The target was a globin from Sphingomonadales.

Target sequence: MKTTENALAAILEESLYAVSANDEDITPRFFERFFALHPGQRANFFHPNITCGAMVNEILQSLLGLATQESWVPTSIQSLVIAHRSYGDIPLALYDEALDLLVETLALAAGERWTTQYDAAWRTQCAELKIMIARAH

Starting antibody Fv, numbered sequentially along each chain: VH: EVQLVESGGGLVQPGGSLRLSCAASGFGLLIKELHWVRQAPGKGLEWVASIFDVLLKTSYADSVKGRFTISADTSKNTAYLQMNSLRAEDTAVYYCARNRKKSLDYWGQGTLVTVSS VL: DIQMTQSPSSLSASVGDRVTITCRASQSISNDLAWYQQKPGKAPKLLIYSASSLESGVPSRFSGSRSGTDFTLTISSLQPEDFATYYCQQFYTFVATFGQGTKVEIK

This is the structural model for those sequences.
Amino acid sequence: MKTTENALAAILEESLYAVSANDEDITPRFFERFFALHPGQRANFFHPNITCGAMVNEILQSLLGLATQESWVPTSIQSLVIAHRSYGDIPLALYDEALDLLVETLALAAGERWTTQYDAAWRTQCAELKIMIARAH
Amino acid sequence: EVQLVESGGGLVQPGGSLRLSCAASGFGLLIKELHWVRQAPGKGLEWVASIFDVLLKTSYADSVKGRFTISADTSKNTAYLQMNSLRAEDTAVYYCARNRKKSLDYWGQGTLVTVSS
Amino acid sequence: DIQMTQSPSSLSASVGDRVTITCRASQSISNDLAWYQQKPGKAPKLLIYSASSLESGVPSRFSGSRSGTDFTLTISSLQPEDFATYYCQQFYTFVATFGQGTKVEIK
């Protein structure tokens, strides 16, 4: 399992280099798609340039940290869930949708460089993070 | 339009400290490798440091390791180079540049650091 | 660290000349080599990536090639705007070392 987990982390890293090879900025692309699906959520992002970039970075680092079993990830997720309660009981499905949308956005940004192996690795980490969010919710 | 703008250069005494900034616009730093490259007066290019912040990856040239720290604030789309224990040989124009396809495809204008008594 | 030995350190040439600049890597670096042009007081500009791929907007008189650990930048017919200093850089490792540069001067 540790060899498999190290291989998983390496695949996630490689996929981010594939995304990096294109000029596309995933943050505005993710939020354009997210707000298209959930227009009411736009009001929850008072400083979108700052808030949106920090949120995407935090989620990505949490997914990568799960692959390397970083001890800080559970605390970070609890803090994220607590902070979002101020927006009025955000449904669990919205978190799940945001994570799925993020992976889709990475795939679109990488284009032809995105492989099924990359997709499977990110979906694995998203499944773990979804469970962790549900427990903190 | 892609831009990288360095700032924070200046005159500093040996042993002093200075923090350089590299503000990016026209692209996001979140999933980009950013490099600092320096050029002493009349000399060639020297790679200094790189960061890929989302991967928590940093790298340094031996000549600056332990003295310089590269960092990024993706919410401000800005990278930084903290330079401590500065020496006369650190005098240079410092460029930031982004990595794309294993090449530095865009460079800032540079900022001059002068380390002199 | 990978050493990049660039030659010549300088050369004099006339407009219209064919110019060749060489970089040798101290070990295999695959095709992970870039070429840059730098004019006085300005930042470097990317010319060639992946040893032989021409960057967008770079004139076709510039070309790059590889033979083992030897890499070559060629300017097929030198123009007045090509008088500059040229650098190679390897990206095979995270310590992305440069050659020492080649100054191309008017004869």
């Amino acid at each position: 399992m540790k060899t498999t987990e190290n291989a998983l982390a390496a695949i996630l890293e490689e996929s981010l280099y594939a995304v990096s090879a294109n000029d596309e900025d995933i943050t505005p692309r993710f939020f354009e798609r997210f707000f298209a699906l959930h227009p009411g959520q736009r009001a929850n992002f008072f400083h979108p340039n700052i808030t949106c970039g920090a949120m995407v970075n935090e989620i990505l680092q949490s997914l990568l940290g799960l692959a390397t079993q970083e001890s800080w990830v559970p605390t970070s997720i609890q803090s994220l869930v607590i902070a979002h309660r101020s927006y009025g009981d955000i449904p669990l499905a919205l978190y799940d949708e945001a994570l799925d949308l993020l992976v889709e956005t990475l795939a679109l940004a990488a284009g032809e460089r995105w492989t099924t192996q990359y997709d499977a690795a990110w979906r694995t980490q998203c499944a773990e993070l979804k469970i962790m969010i549900a427990r903190a919710h | 339009e892609v831009q990288l703008v360095e700032s924070g250069g200046g005159l500093v005494q040996p042993g002093g400290s200075l923090r350089l900034s590299c503000a990016a616009s026209g692209f996001g730093l979140l999933i980009k490798e950013l490099h600092w490259v320096r050029q002493a007066p009349g000399k060639g290019l020297e790679w200094v440091a790189s960061i890929f912040d989302v991967l928590l990856k940093t790298s340094y040239a031996d000549s600056v390791k332990g003295r310089f720290t590269i960092s990024a604030d993706t919410s401000k789309n800005t990278a930084y180079l903290q330079m401590n224990s500065l020496r006369a040989e650190d005098t240079a124009v410092y460029y930031c540049a982004r990595n794309r396809k294993k090449s530095l495809d865009y460079w800032g204008q540079g900022t001059l650091v002068t380390v002199s008594s | 660290d990978i050493q990049m030995t660039q030659s010549p350190s300088s050369l004099s040439a006339s407009v219209g000349d064919r110019v060749t600049i060489t970089c040798r890597a101290s070990q295999s670096i695959s095709n992970d080599l870039a070429w840059y042009q730098q004019k006085p007081g300005k930042a470097p500009k990317l010319l060639i990536y992946s040893a032989s791929s021409l960057e967008s907007g770079v004139p076709s008189r510039f070309s790059g090639s590889r033979s083992g650990t030897d890499f070559t930048l060629t300017i097929s017919s030198l123009q007045p705007e090509d008088f500059a200093t040229y650098y190679c850089q390897q990206f095979y490792t995270f310590v992305a070392t440069f050659g020492q540069g080649t100054k191309v001067e008017i004869k």

All structures and outcomes here were computed, not measured, with each effect judged by comparing predicted interfaces.

## Variant 1: heavy L55R and L56Q

In CDR-H2, heavy L55 lay against target E13, L16, Y17 and L64, while heavy L56 grazed target Q61. With both made polar, predicted affinity was far lower than for the starting design, which remained the parent. The variant could not be placed reliably. Putting a charge on a largely hydrophobic patch was a plausible cause, though the edits were not separated.

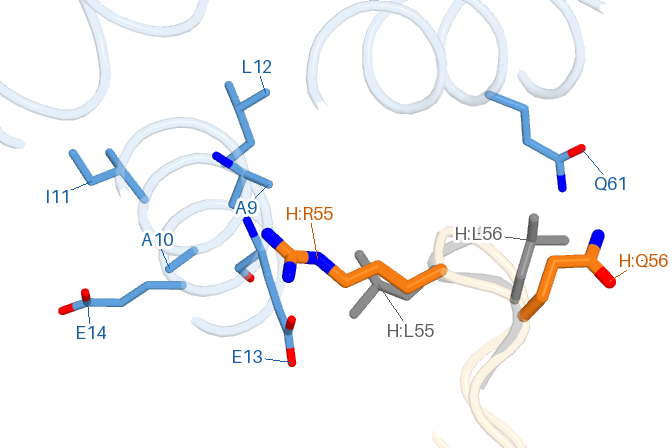
Heavy L55R and L56Q laid onto the parent's pose near target E13 and Q61, with old side chains gray, new ones orange and target residues blue. Dashes in these pictures mark polar contacts in a single prediction; some don't hold up in repeat predictions, and the text doesn't count them.

## Variant 2: heavy K32L and D53F

Heavy K32 in CDR-H1 hydrogen-bonded to the backbone of target S20 and N22, and the backbone of heavy D53 in CDR-H2 bonded to target Q61. The modelled interaction got weaker. The leucine only brushed target S20, the phenylalanine found no lasting partner, and heavy E33 lost its bond to target Y17. Lost hydrogen bonding probably contributed.

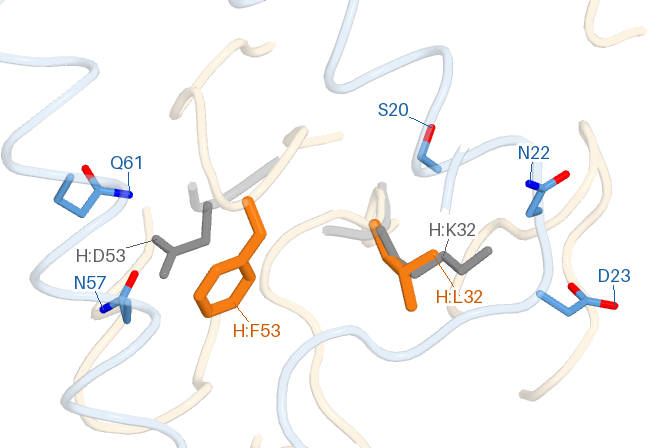
Heavy K32L and D53F with target S20, N22 and Q61.

## Variant 3: heavy K101L

Heavy K101 in CDR-H3 held its positive charge near target R113. Predicted binding was improved, and this variant became the parent. The leucine settled against target A21. Trading repulsion for a nonpolar contact apparently outweighed the loss of the salt bridge from heavy R100 to target D23.

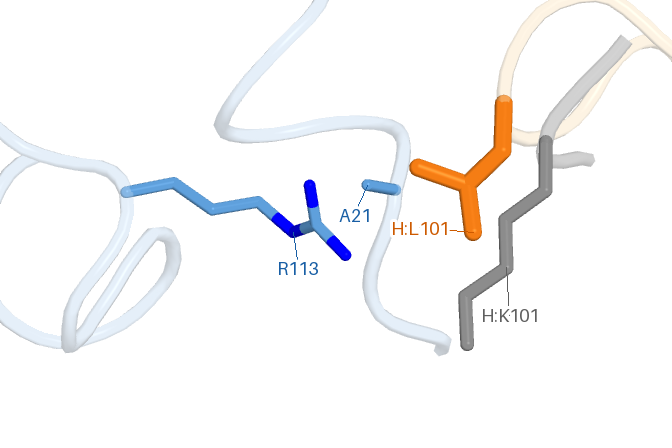
Heavy K101L with target A21 and R113.

## Variant 4: heavy K57V and N99Y

Heavy K57 in CDR-H2 formed a salt bridge with target E13 and a hydrogen bond with target Y17, which heavy N99 in CDR-H3 just reached. Predicted binding was greatly reduced, and no dependable binding mode emerged. Either the missing lysine contacts or crowding by the new tyrosine could have been responsible.

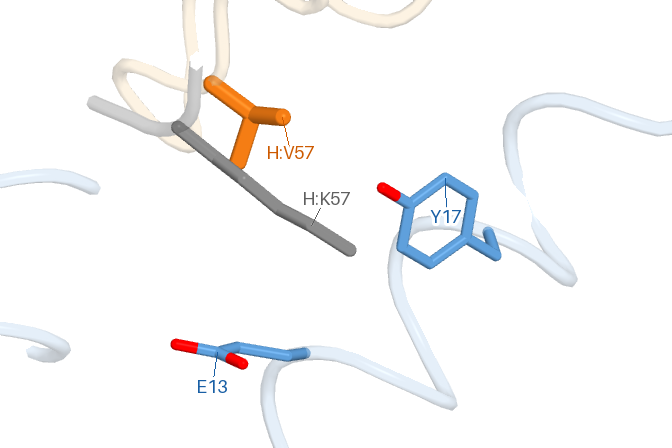
Heavy K57V with target E13 and Y17.

## Variant 5: heavy F52L and L56G

Within CDR-H2, heavy F52 covered target L16 and Y17, and heavy L56 rested on target Q61. The pair made the modelled interaction much weaker. The antibody shifted, heavy L52 kept only target Y17, and the glycine made no consistent contact. Removing a broad ring while loosening the backbone may have unseated the loop.

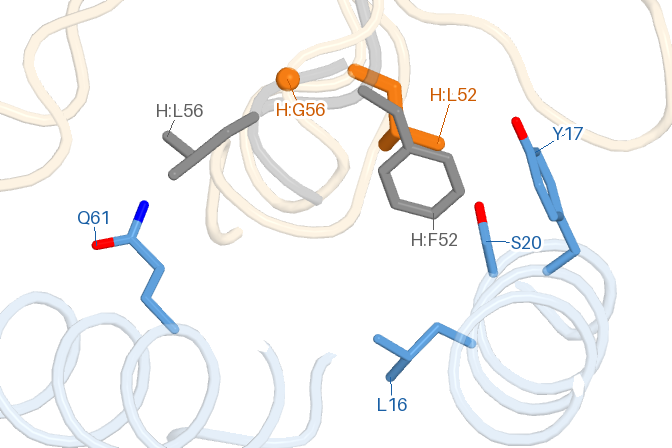
Heavy F52L and L56G with target L16, Y17 and Q61.

## Variant 6: heavy L55W

This edit put tryptophan where heavy L55 met target E13, L16, Y17 and L64. Predicted affinity was lower. The indole reached target A9 and T68 but left Y17, and heavy I31 lost contact with target S20. The ring was probably too large to sit as leucine had.

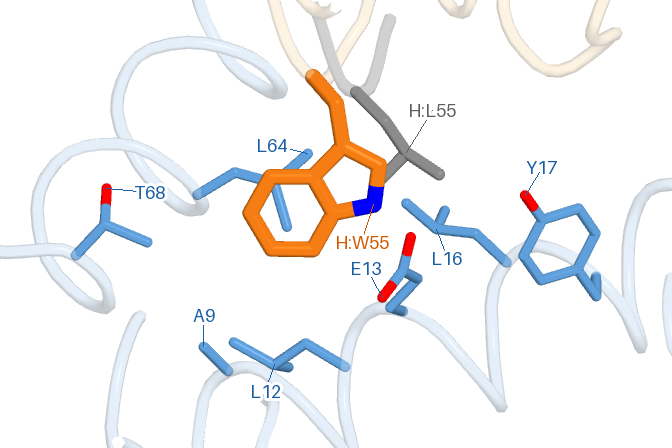
Heavy L55W with target A9, E13, L16, Y17, L64 and T68.

## Variant 7: heavy L30W and L55F

Heavy L30 in CDR-H1 touched target V56 and N57, while heavy L55 occupied its patch around target L16. With aromatics at both positions, predicted binding was sharply reduced. The phenylalanine kept the leucine's partners and the tryptophan added target I26 and L60, but heavy I31 came away from target V19, S20 and I26. The tryptophan may have displaced its neighbor, although neither edit was tested alone.

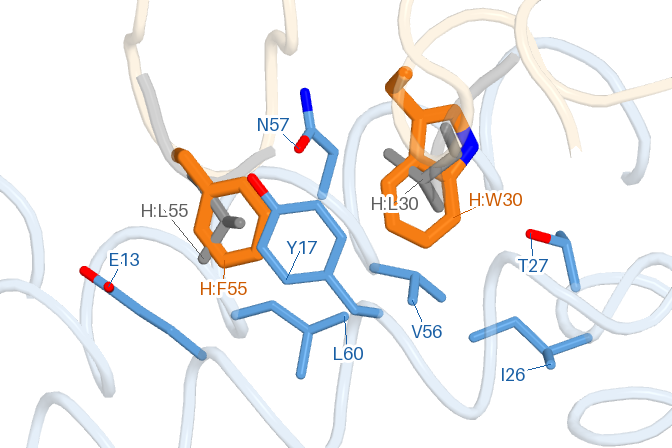
Heavy L30W and L55F with target E13, Y17, I26, V56, N57 and L60.

## Variant 8: heavy I31F

Heavy I31 in CDR-H1 nestled among target L16, V19, S20 and I26. The result was a weaker modelled interaction. Phenylalanine extended to target L60 and L106 but gave up S20, and heavy L30 lost target V56. The longer reach apparently did not repay the disturbed packing.

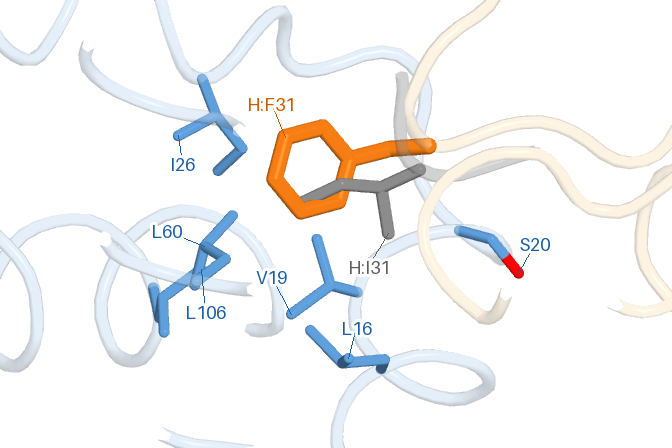
Heavy I31F with target L16, V19, S20, I26, L60 and L106.

## Variant 9: heavy I31V and E33I

Heavy I31 filled that same hydrophobic site, and nearby heavy E33 both leaned on and hydrogen-bonded to target Y17. Predicted binding was essentially unchanged, so the parent was retained. Valine kept the contacts at heavy 31, and heavy I33 still touched target Y17. Heavy K57 lost its salt bridge to target E13, suggesting that it was dispensable, though new contacts from heavy F52 and V54 may have compensated.

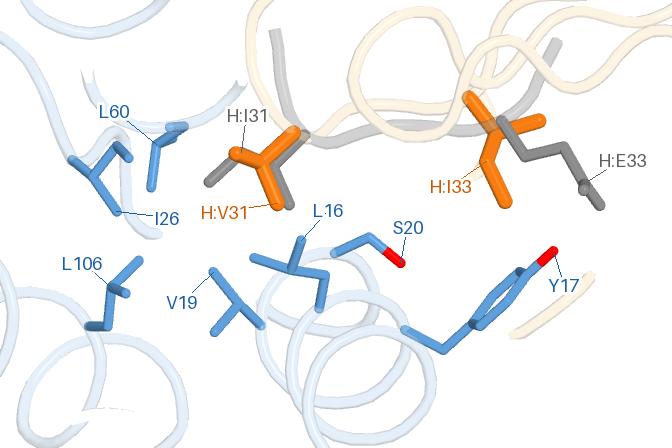
Heavy I31V and E33I with target L16, Y17, V19, S20 and I26.

## Variant 10: heavy L101I

Heavy L101 sat against target A21. Its isomer left predicted affinity about the same and was not carried forward. Isoleucine made the same contact, so being uncharged and nonpolar seemed to matter more here than branching.

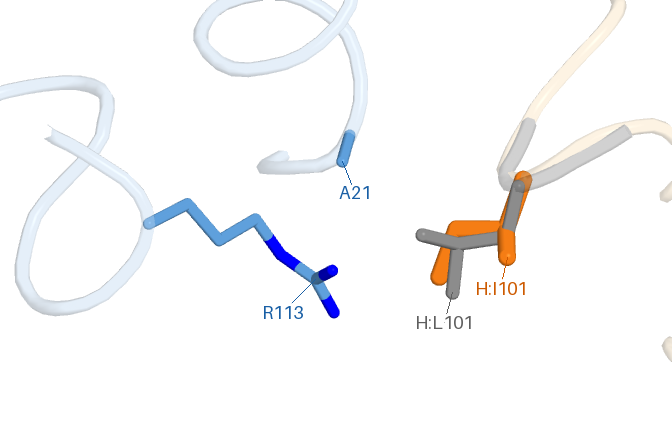
Heavy L101I with target A21 and R113.

## Variant 11: heavy G28E and I31F

Heavy G28 in CDR-H1 only skimmed target D25, and heavy I31 still lay among target L16, V19, S20 and I26. The modelled interaction got stronger, and both edits entered the parent. Despite the like charge of target D25, the glutamate hydrogen-bonded to the backbone of target I26 and T27 and to the T27 side chain. The phenylalanine again reached target L60 and L106. Since heavy I31F alone had been unfavorable in the same parent, the gain pointed to the glutamate, which probably anchored the loop.

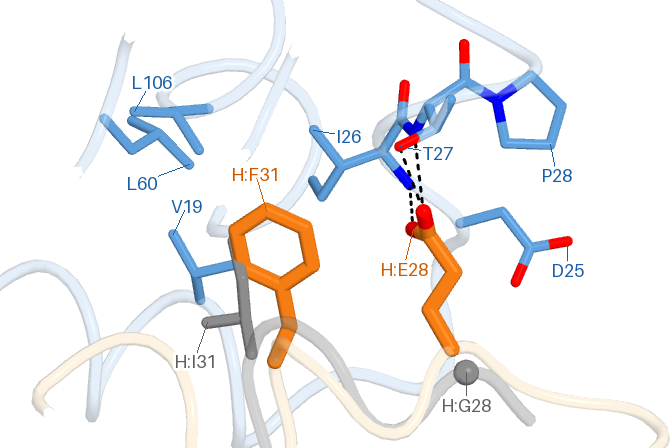
Heavy G28E and I31F with target D25, I26, T27, L60 and L106.

## Variant 12: heavy D53P and light N31D

Heavy D53 made only glancing contact with target Q61, and light N31 in CDR-L1 had no regular partner on the target. Predicted affinity was higher, making this the new parent. Neither new residue engaged the target steadily, and heavy T74 lost its hydrogen bond to target N57, so the contacts did not explain the gain. Proline might have stiffened CDR-H2, but either edit could have been responsible.

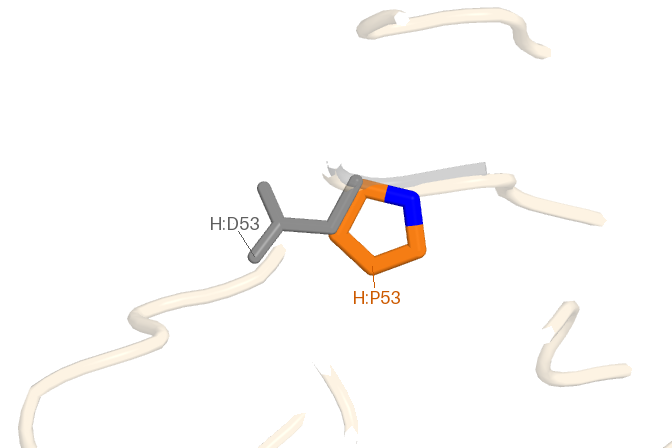
Heavy D53P, with no target residue near enough to draw.

## Variant 13: heavy L30K and V54Q

Heavy L30 rested on target N57, while heavy V54 in CDR-H2 touched target L16 and bonded through its backbone to target Q61. Predicted affinity came out far lower, with no trustworthy placement of the antibody. Burying longer, polar side chains beside the hydrophobic patch was likely costly, though each edit's share was unknown.

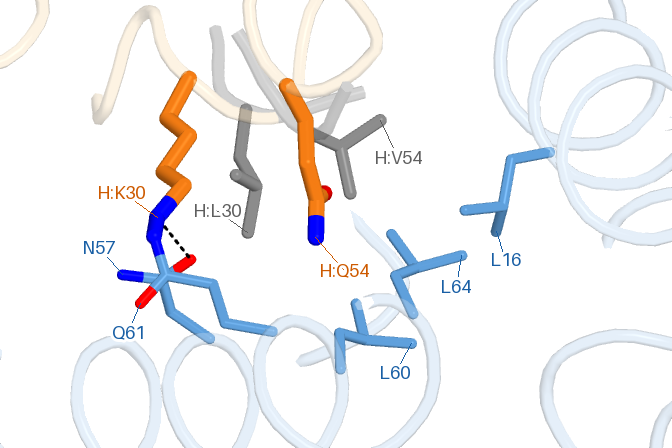
Heavy L30K and V54Q with target L16, N57, L60 and Q61.

## Variant 14: light F94Y

Light F94 in CDR-L3 lay against target Y17. The modelled interaction held roughly steady, and the parent stayed. The tyrosine did not maintain that contact, which suggested that it contributed little.

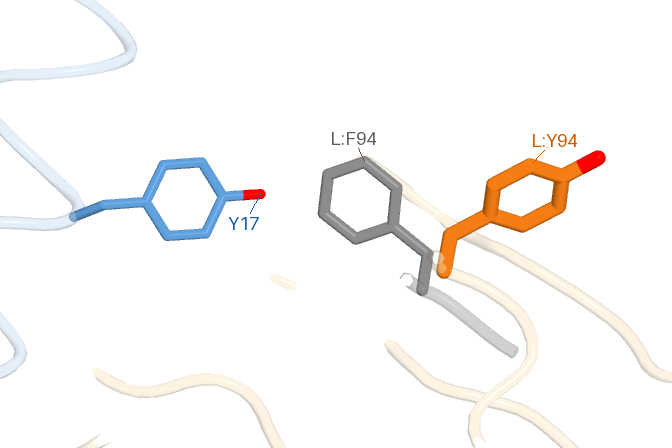
Light F94Y with target Y17.

## The final design

The best design was variant 12, carrying heavy G28E, I31F, D53P and K101L with light N31D. Its predicted affinity was far higher than that of the starting antibody.

Final sequence: VH: EVQLVESGGGLVQPGGSLRLSCAASGFELLFKELHWVRQAPGKGLEWVASIFPVLLKTSYADSVKGRFTISADTSKNTAYLQMNSLRAEDTAVYYCARNRLKSLDYWGQGTLVTVSS VL: DIQMTQSPSSLSASVGDRVTITCRASQSISDDLAWYQQKPGKAPKLLIYSASSLESGVPSRFSGSRSGTDFTLTISSLQPEDFATYYCQQFYTFVATFGQGTKVEIK

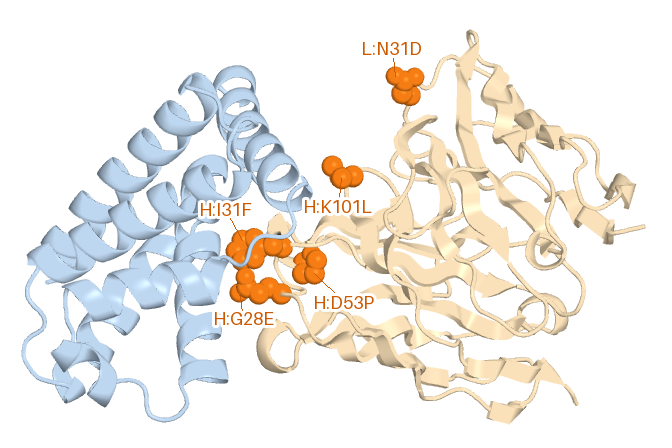
The final complex, with the target pale blue, the antibody pale orange and side chains that differ from the start as orange spheres.

## What the predictions favored

The heavy chain carried nearly all of the interface. The predictions favored hydrophobic side chains over the helical surface around target L16, Y17, I26, L60 and L64: an aromatic at heavy 52 and modest aliphatics at heavy 30, 54 and 55, although only position 55 was tested alone. Heavy 31 accepted isoleucine or, in a paired edit, valine; phenylalanine came out ahead only alongside heavy E28.

Around that patch, the favored design had glutamate at heavy 28 bonding to target I26 and T27, lysine at heavy 32 bonding to the backbone of target S20 and N22, and the unedited heavy R98 paired with target D23. At heavy 101, leucine or isoleucine suited target A21.

The predictions argued against positive charge near target R113, against polar or bulky aromatic replacements for heavy L30 and L55, and against trimming heavy F52 and L56 together. Larger side chains often reached more of the target, but tended to fare worse when their neighbors lost contact.